# Shaping a Minibinder for a MarR Family Regulator

The target is a MarR family winged helix-turn-helix transcriptional regulator from Bacillota, possibly a single domain of the full protein. Its site is almost entirely helical, mixing methionines and alanines with polar and charged side chains.

Target sequence: MANIIPSGQLIKLLHDRLEKQANNTLRGKDLTMMQISVLMELQKAEQKQRSMKELERKFCVAQSTVAGIISRLEQKGFVEAFGDASDKRIKLVHITPDGEACCREAAGYMAEAEQMLLHGFSEDEKTIFNQLLARAAKNMK

Starting minibinder, 67 residues: SEIYFGITREEMESVIAYMVRTMRKIFKDDPKAIAELDKLLKNADPNDPAFIYLDLYSLFQKLLEEQ

The two are predicted to dock like this:
């Protein structure tokens, strides 16, 4: 008997497997997804820095949560925190070269996961697969 | 300088090319999106493919959320 597997079940399965792979990789590096997300935000930011308030707004988290993330990243040498020169009540966070290297490592693992996901696909299959996924995502807006 | 965890530099560049091609097809009828992609690629440092990938990843996410 042929079984029809809804696209939603397949999408959930793929999401769960990709998330598990990412979390296992980050756990082996003693990092969290939030810590990597903060580093990536800093890396793309003007002058490679953001204020603590900007990070609170970007990630929709409490000040104590951002402070904890920054403290752990600073302990690892991935960021440096300092007071703004013109207003020392403003705390700024700058990504270090080691933090940027960490972002490059993350990019490598993300690209590898894409290759694993698409393993054995022809170029035409890769193209249509992503076009159909993007269209489905738009339908669910 | 070419050490990318999990893949080679050549493999990273192949993923970048695939991502650009995909974005052009998905957003073909959105000239603002295509302009943002072209600007990103014009300003990209070809010696830093990992950051080109991360910039493309962020732009793709933004454009998908806006559609």
């Amino acid at each position: 008997m042929a079984n029809i597997i809804p696209s939603g079940q397949l999408i959930k399965l793929l999401h769960d497997r990709l998330e598990k792979q990412a979390n296992n990789t980050l756990r082996g590096k003693d990092l969290t997804m939030m810590q990597i997300s903060v580093l990536m935000e800093l890396q793309k930011a003007e002058q490679k820095q953001r204020s603590m308030k900007e990070l609170e707004r970007k990630f929709c988290v409490a000040q104590s949560t951002v402070a904890g993330i920054i403290s752990r990243l600073e302990q690892k040498g991935f960021v440096e925190a300092f007071g703004d020169a013109s207003d020392k009540r403003i705390k700024l966070v700058h990504i270090t070269p080691d933090g940027e290297a960490c972002c490059r490592e993350a990019a490598g693992y993300m690209a590898e996961a894409e290759q694993m996901l698409l393993h054995g696909f022809s170029e035409d299959e890769k193209t249509i697969f992503n076009q159909l996924l993007a269209r489905a995502a738009k339908n669910m807006k | 300088s070419e050490i990318y965890f999990g893949i080679t530099r050549e493999e990273m560049e192949s993923v970048i090319a695939y991502m650009v091609r995909t974005m052009r097809k998905i957003f073909k009828d959105d000239p603002k999106a295509i302009a943002e992609l072209d600007k990103l690629l014009k300003n990209a440092d070809p010696n830093d493919p990992a950051f080109i990938y991360l910039d493309l990843y962020s732009l793709f996410q933004k454009l998908l959320e806006e559609q």

All structures and binding effects here come from computation, with no experimental measurement behind them. Each round mutates the working design, meaning the best binder so far, and is judged against it. Target residues are labelled as such; all others belong to the binder.

## Helices 1 and 3 and their adjoining loops

Problem 1. What follows from F51→A/Q67→D, in helix 3 and at the C-terminus?

Solution. Predicted binding is reduced. F51 rests against target Q43, E100, C103 and R104, whereas alanine makes no lasting contact. D67 preserves the contacts with target K138 and K141, so the missing ring is the likelier cause.

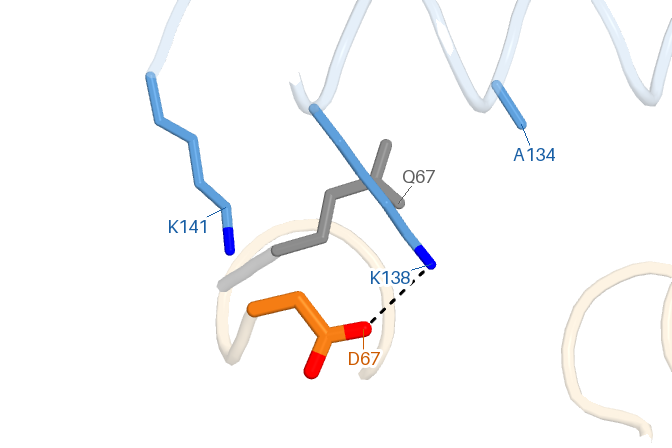
Q67→D near target K138 and K141, with the old side chain gray, the new one orange and target residues blue. Here and below, any dashes link polar atoms that lie close in one sampled model; the text goes by what most predictions agree on, which may be fewer bonds.

Problem 2. How does V15→W/K25→T in helix 1 fare?

Solution. Predicted binding is essentially unchanged, and the starting design stays. Tryptophan keeps valine's contacts with target A111 and Q115 and adds E114, while threonine retains target Q131 but loses T127. Gains and losses may cancel.

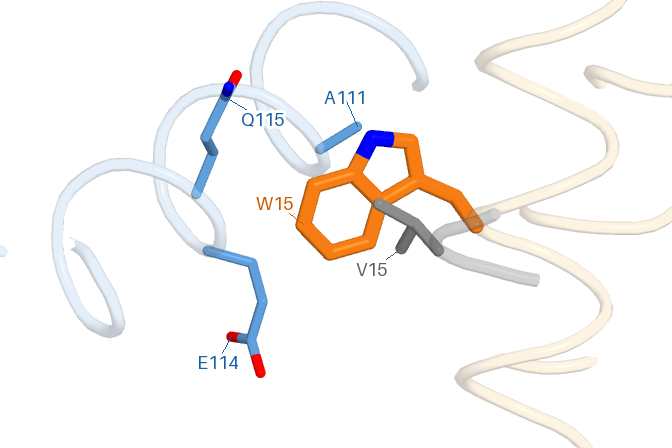
V15→W beside target A111, E114 and Q115.

Problem 3. What is the effect of D48→E/Y53→I, in helix 3 and the loop before it?

Solution. The variant is predicted to bind better and becomes the working design. E48 keeps the salt bridge to target R104. Y53 meets target A107, M110 and A111, but isoleucine reaches only the first. The longer acid may pair more comfortably with arginine, though neither mutation is tested alone.

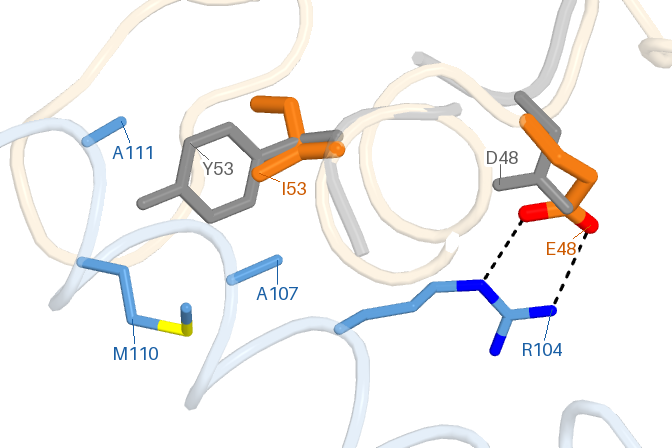
D48→E/Y53→I with target R104, A107, M110 and A111.

Problem 4. How does helix 3 respond to A50→T/L54→K?

Solution. The calculation strongly disfavors the pair and cannot place the binder reliably. In the working design, A50 lies against target R104, and L54 nestles among target M40, C103, A107 and M110. Burying a charge in that nonpolar patch is probably costly, and threonine may add crowding.

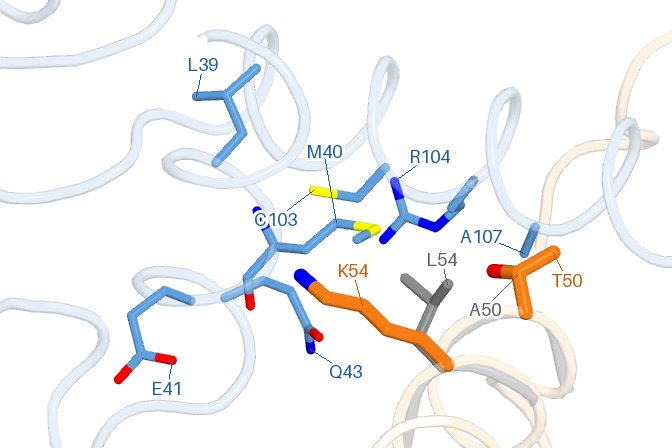
A50→T/L54→K laid onto the earlier design's pose, near target M40, C103, R104 and A107.

## The N-terminal loop and positions across the helices

Problem 5. What happens with F5→G/Y18→E/E65→P, spanning the N-terminal loop and helices 1 and 3?

Solution. This variant is predicted to bind worse. Y18 hydrogen-bonds to target E114 and N130 and leans on target L118 and K126; glutamate keeps only the lysine contact and may be repelled by nearby acids. Glycine loosens contact with target G108 and Y109. P65 meets target K138 but could distort its own helix, so the cause is uncertain.

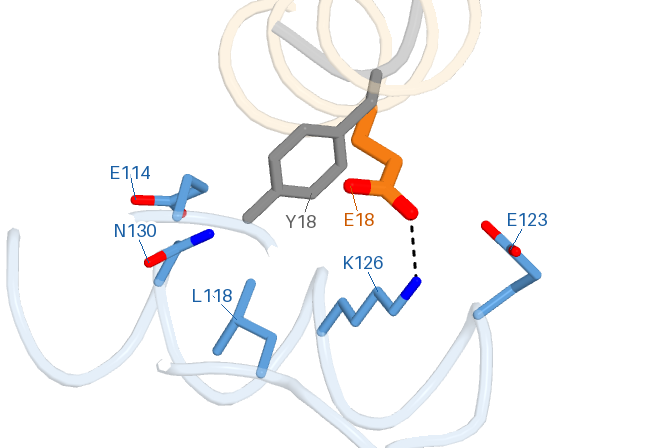
Y18→E among target E114, L118, K126 and N130.

Problem 6. Where do the loop mutations F5→G/E48→D lead?

Solution. They leave predicted binding about the same and are not kept. Glycine only grazes target G108 and Y109, where the ring rests, and either acid pairs with target R104. The ring appears dispensable, although opposing effects could be hidden.

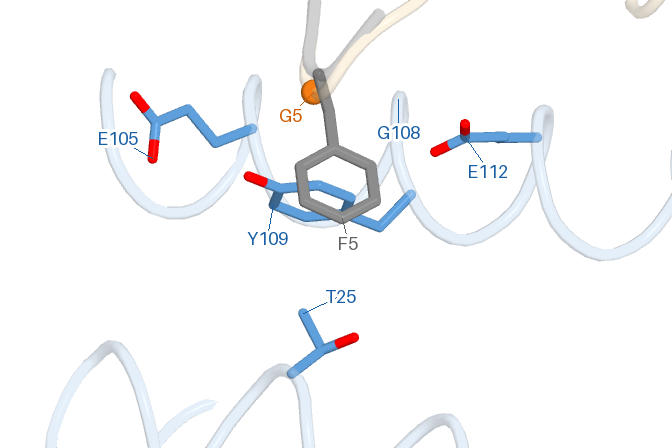
F5→G near target E105, G108, Y109 and E112.

Problem 7. What if the combination is F5→G/I53→Y?

Solution. Predicted binding is improved, and both mutations join E48 in the working design. G5 again makes little contact. Tyrosine extends from target A107 across M110 and A111, and binder M12 regains target A111. Broader coverage of this nonpolar surface plausibly helps, though glycine may contribute too.

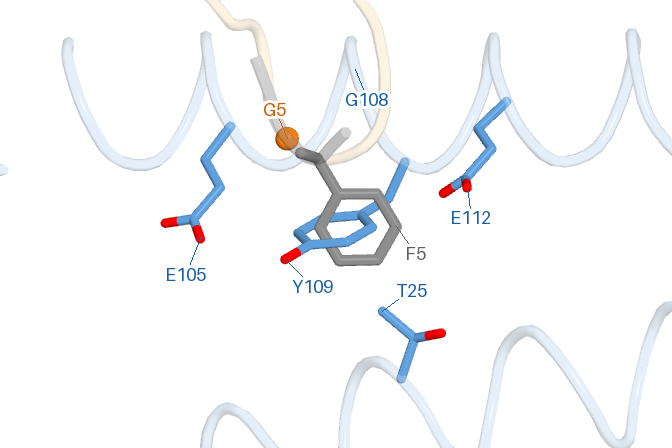
F5→G opposite target E105, G108 and Y109.

Problem 8. How does I7→Y/Y53→M, in the N-terminal loop and helix 3, compare?

Solution. The calculation has no clear preference, so the working design stands. Methionine covers the same target residues as Y53. Y7 adds hydrogen bonds to target Q115 and the backbone of target E112, perhaps offset by packing lost at binder M12, V15 and Y18.

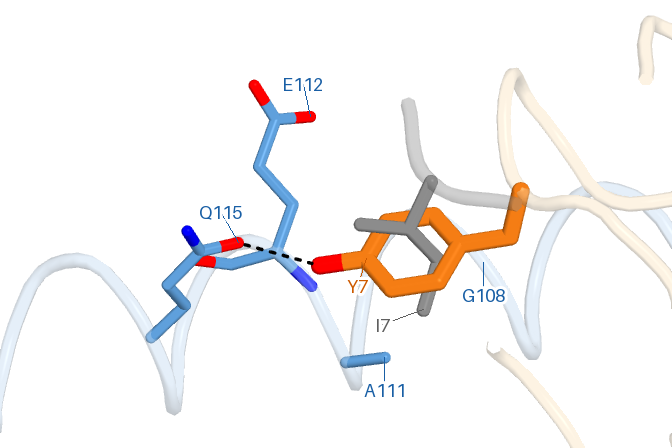
I7→Y beside target A111, E112 and Q115.

Problem 9. What comes of Y4→D/E36→D, in the same loop and helix 2?

Solution. The pair is disfavored by the calculation. Y4 lies against target R104, while aspartate sits by target E105, where like charges may repel. Neither acid at position 36 holds a target contact, which points tentatively to position 4.

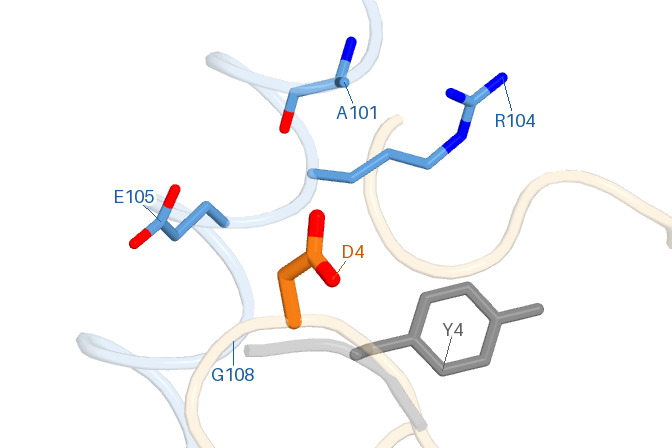
Y4→D near target R104 and E105.

## Along helix 1 and its neighbors

Problem 10. What does I26→S/E65→D do in helices 1 and 3?

Solution. Predicted binding is roughly unchanged, and neither mutation is kept. Serine gives up most of isoleucine's packing against target N130, Q131 and A134, while either acid at position 65 merely brushes target K141. This edge seems tolerant.

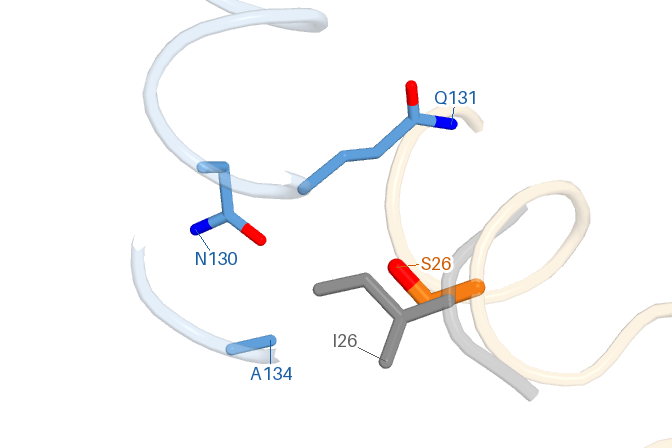
I26→S facing target N130, Q131 and A134.

Problem 11. How do the same helices take M12→E/F51→L?

Solution. Predicted binding is sharply reduced. M12 covers target A107 and A111, but glutamate scarcely reaches that stretch, whose alanines offer a charge no partner. L51 keeps target Q43 and R104 but loses E100. Both mutations may share the cost.

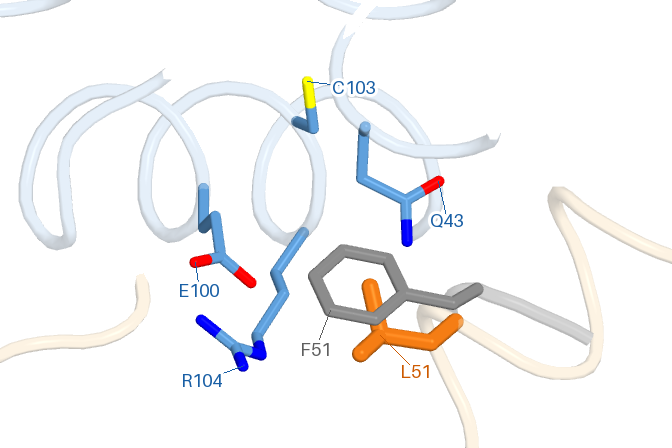
F51→L with target Q43, E100 and R104.

Problem 12. What results from Y18→Q/K25→V/F60→Y, also in helices 1 and 3?

Solution. The calculation favors the trio, which enters the working design. Q18 stays against target K126 and trades hydrogen bonds with target E114 and N130 for one with T127. V25 keeps target T127 and adds Q131. F60 has no stable contact, but tyrosine, with its added hydroxyl, hydrogen-bonds to target N130. Y60 may thus replace a bond that position 18 gives up, though no single mutation can be credited.

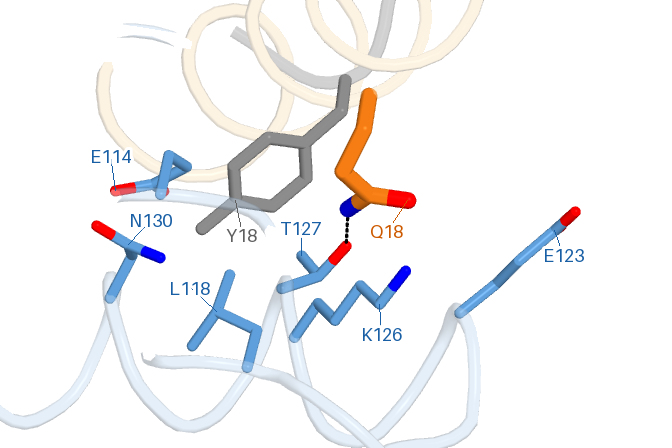
Y18→Q among target E114, K126, T127 and N130.

## The loops and the central helical face

Problem 13. What is the outcome of G5→M/G6→Q/E48→Y, all in loops?

Solution. The variant is predicted to bind far worse. Y48 loses the salt bridge to target R104 and finds no steady substitute. M5 only skims the surface, while Q6 settles against target Y109. The lost charge pair is a likely cause, but replacing both glycines may also strain their loop.

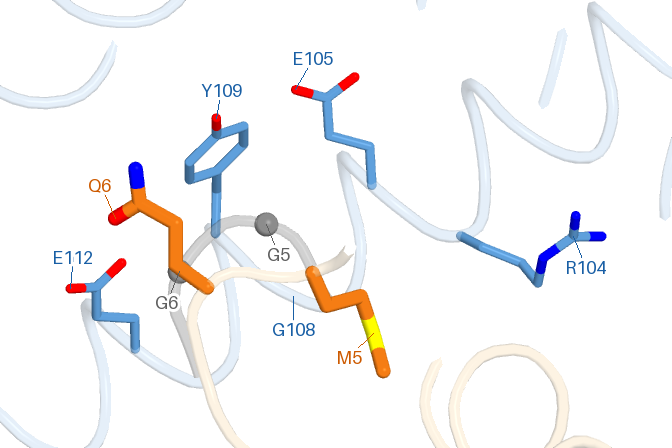
G5→M/G6→Q near target R104, G108 and Y109.

Problem 14. How does I7→S/R21→K, in the N-terminal loop and helix 1, perform?

Solution. Predicted binding holds about level, so the working design stays. Serine exchanges packing against target A111 and E112 for hydrogen bonds to the backbone of target G108 and E112. Lysine retains the salt bridge to target E123 and adds one to D124. These polar contacts may balance the lost packing.

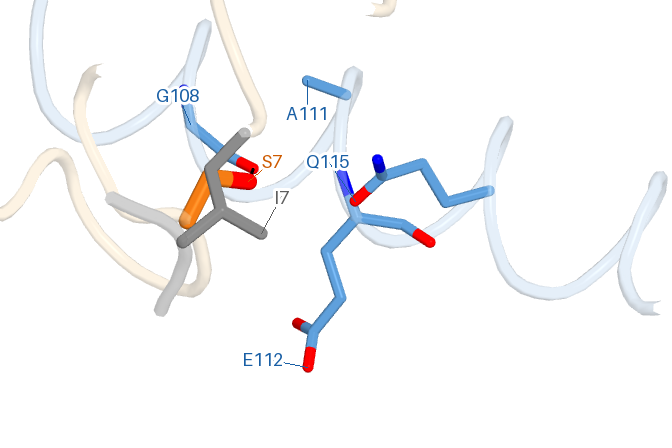
I7→S beside target G108, A111 and E112.

Problem 15. What does A50→D/L54→G in helix 3 bring?

Solution. It is heavily disfavored by the calculation. D50 still meets target R104, but glycine abandons leucine's contacts with target M40, C103, A107 and M110, and may loosen the helix. As in round 4, losing L54 is the likelier cause, although position 50 changes both times.

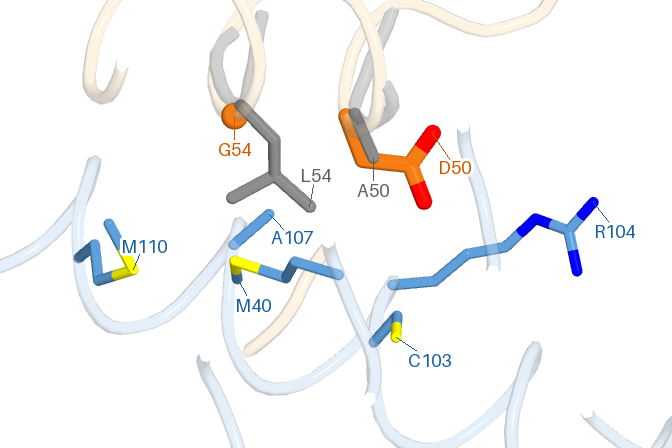
A50→D/L54→G with target M40, C103, R104, A107 and M110.

Problem 16. What about I7→V/V15→L, in the N-terminal loop and helix 1?

Solution. Predicted binding is practically unchanged, and the pair is set aside. V7 preserves contact with target A111 and E112. L15 keeps target A111 but loses E114 and Q115. Both positions seem to accept nonpolar side chains of different sizes.

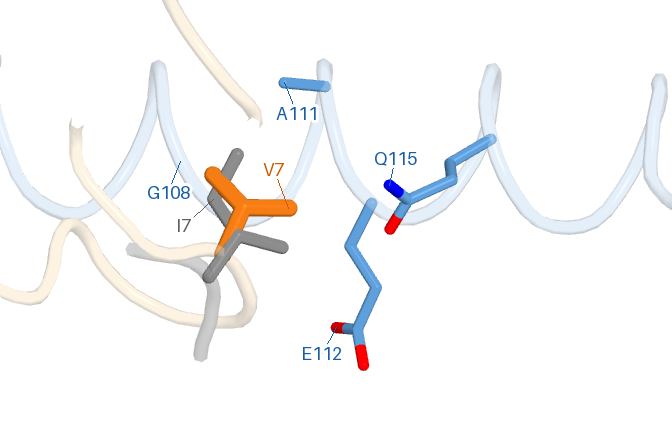
I7→V next to target A111 and E112.

Problem 17. How does F51→K/Q67→D, in helix 3 and at the C-terminus, turn out?

Solution. The variant is predicted to bind worse, even though D67 adds a salt bridge to target K138. Lysine loses the ring's packing against target Q43, E100 and R104, and the bridge from binder E48 to target R104 disappears. A positive charge probably fits poorly beside that arginine.

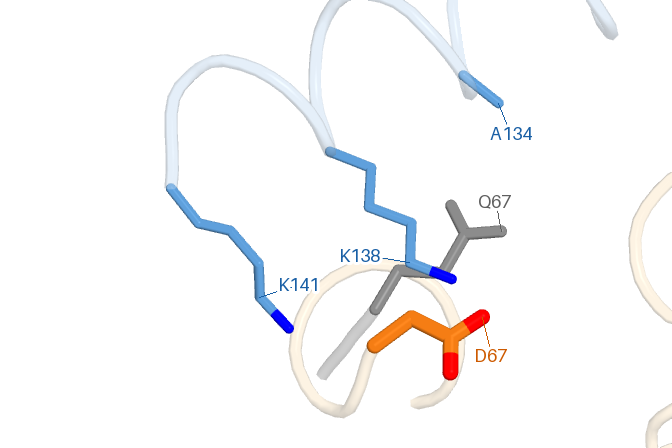
Q67→D alongside target A134, K138 and K141.

## The whole interface

The best design comes from round 12 and differs from the start by F5→G/Y18→Q/K25→V/D48→E/F60→Y. It is predicted to bind far better than the start, with a confidently modelled interface.

Final sequence: SEIYGGITREEMESVIAQMVRTMRVIFKDDPKAIAELDKLLKNADPNEPAFIYLDLYSLYQKLLEEQ

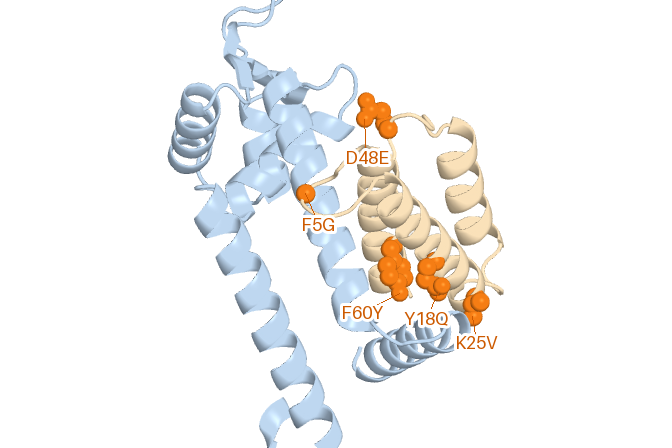
The final complex, with the target pale blue, the binder pale orange and side chains that differ from the start as orange spheres.

The predictions favor a nonpolar center: L54 against target M40, C103, A107 and M110, M12 over target A107 and A111, and tyrosine or possibly methionine at position 53. Around target R104, they favor aromatic Y4 and F51, a small A50 and an acid at position 48.

On the polar flank, the favored set is Q18, V25 and Y60, which together engage target T127, N130 and Q131, with a positive side chain at position 21 facing target E123. Positions 7, 15 and 26 appear more forgiving, and glycine suffices at position 5.

Because mutations come in groups, each preference is an inference. The calculations disfavor variants that put charge at positions 12, 51 or 54, strip the side chain from 51 or 54, place an acid at 4 or 18, or give up the salt bridge to target R104.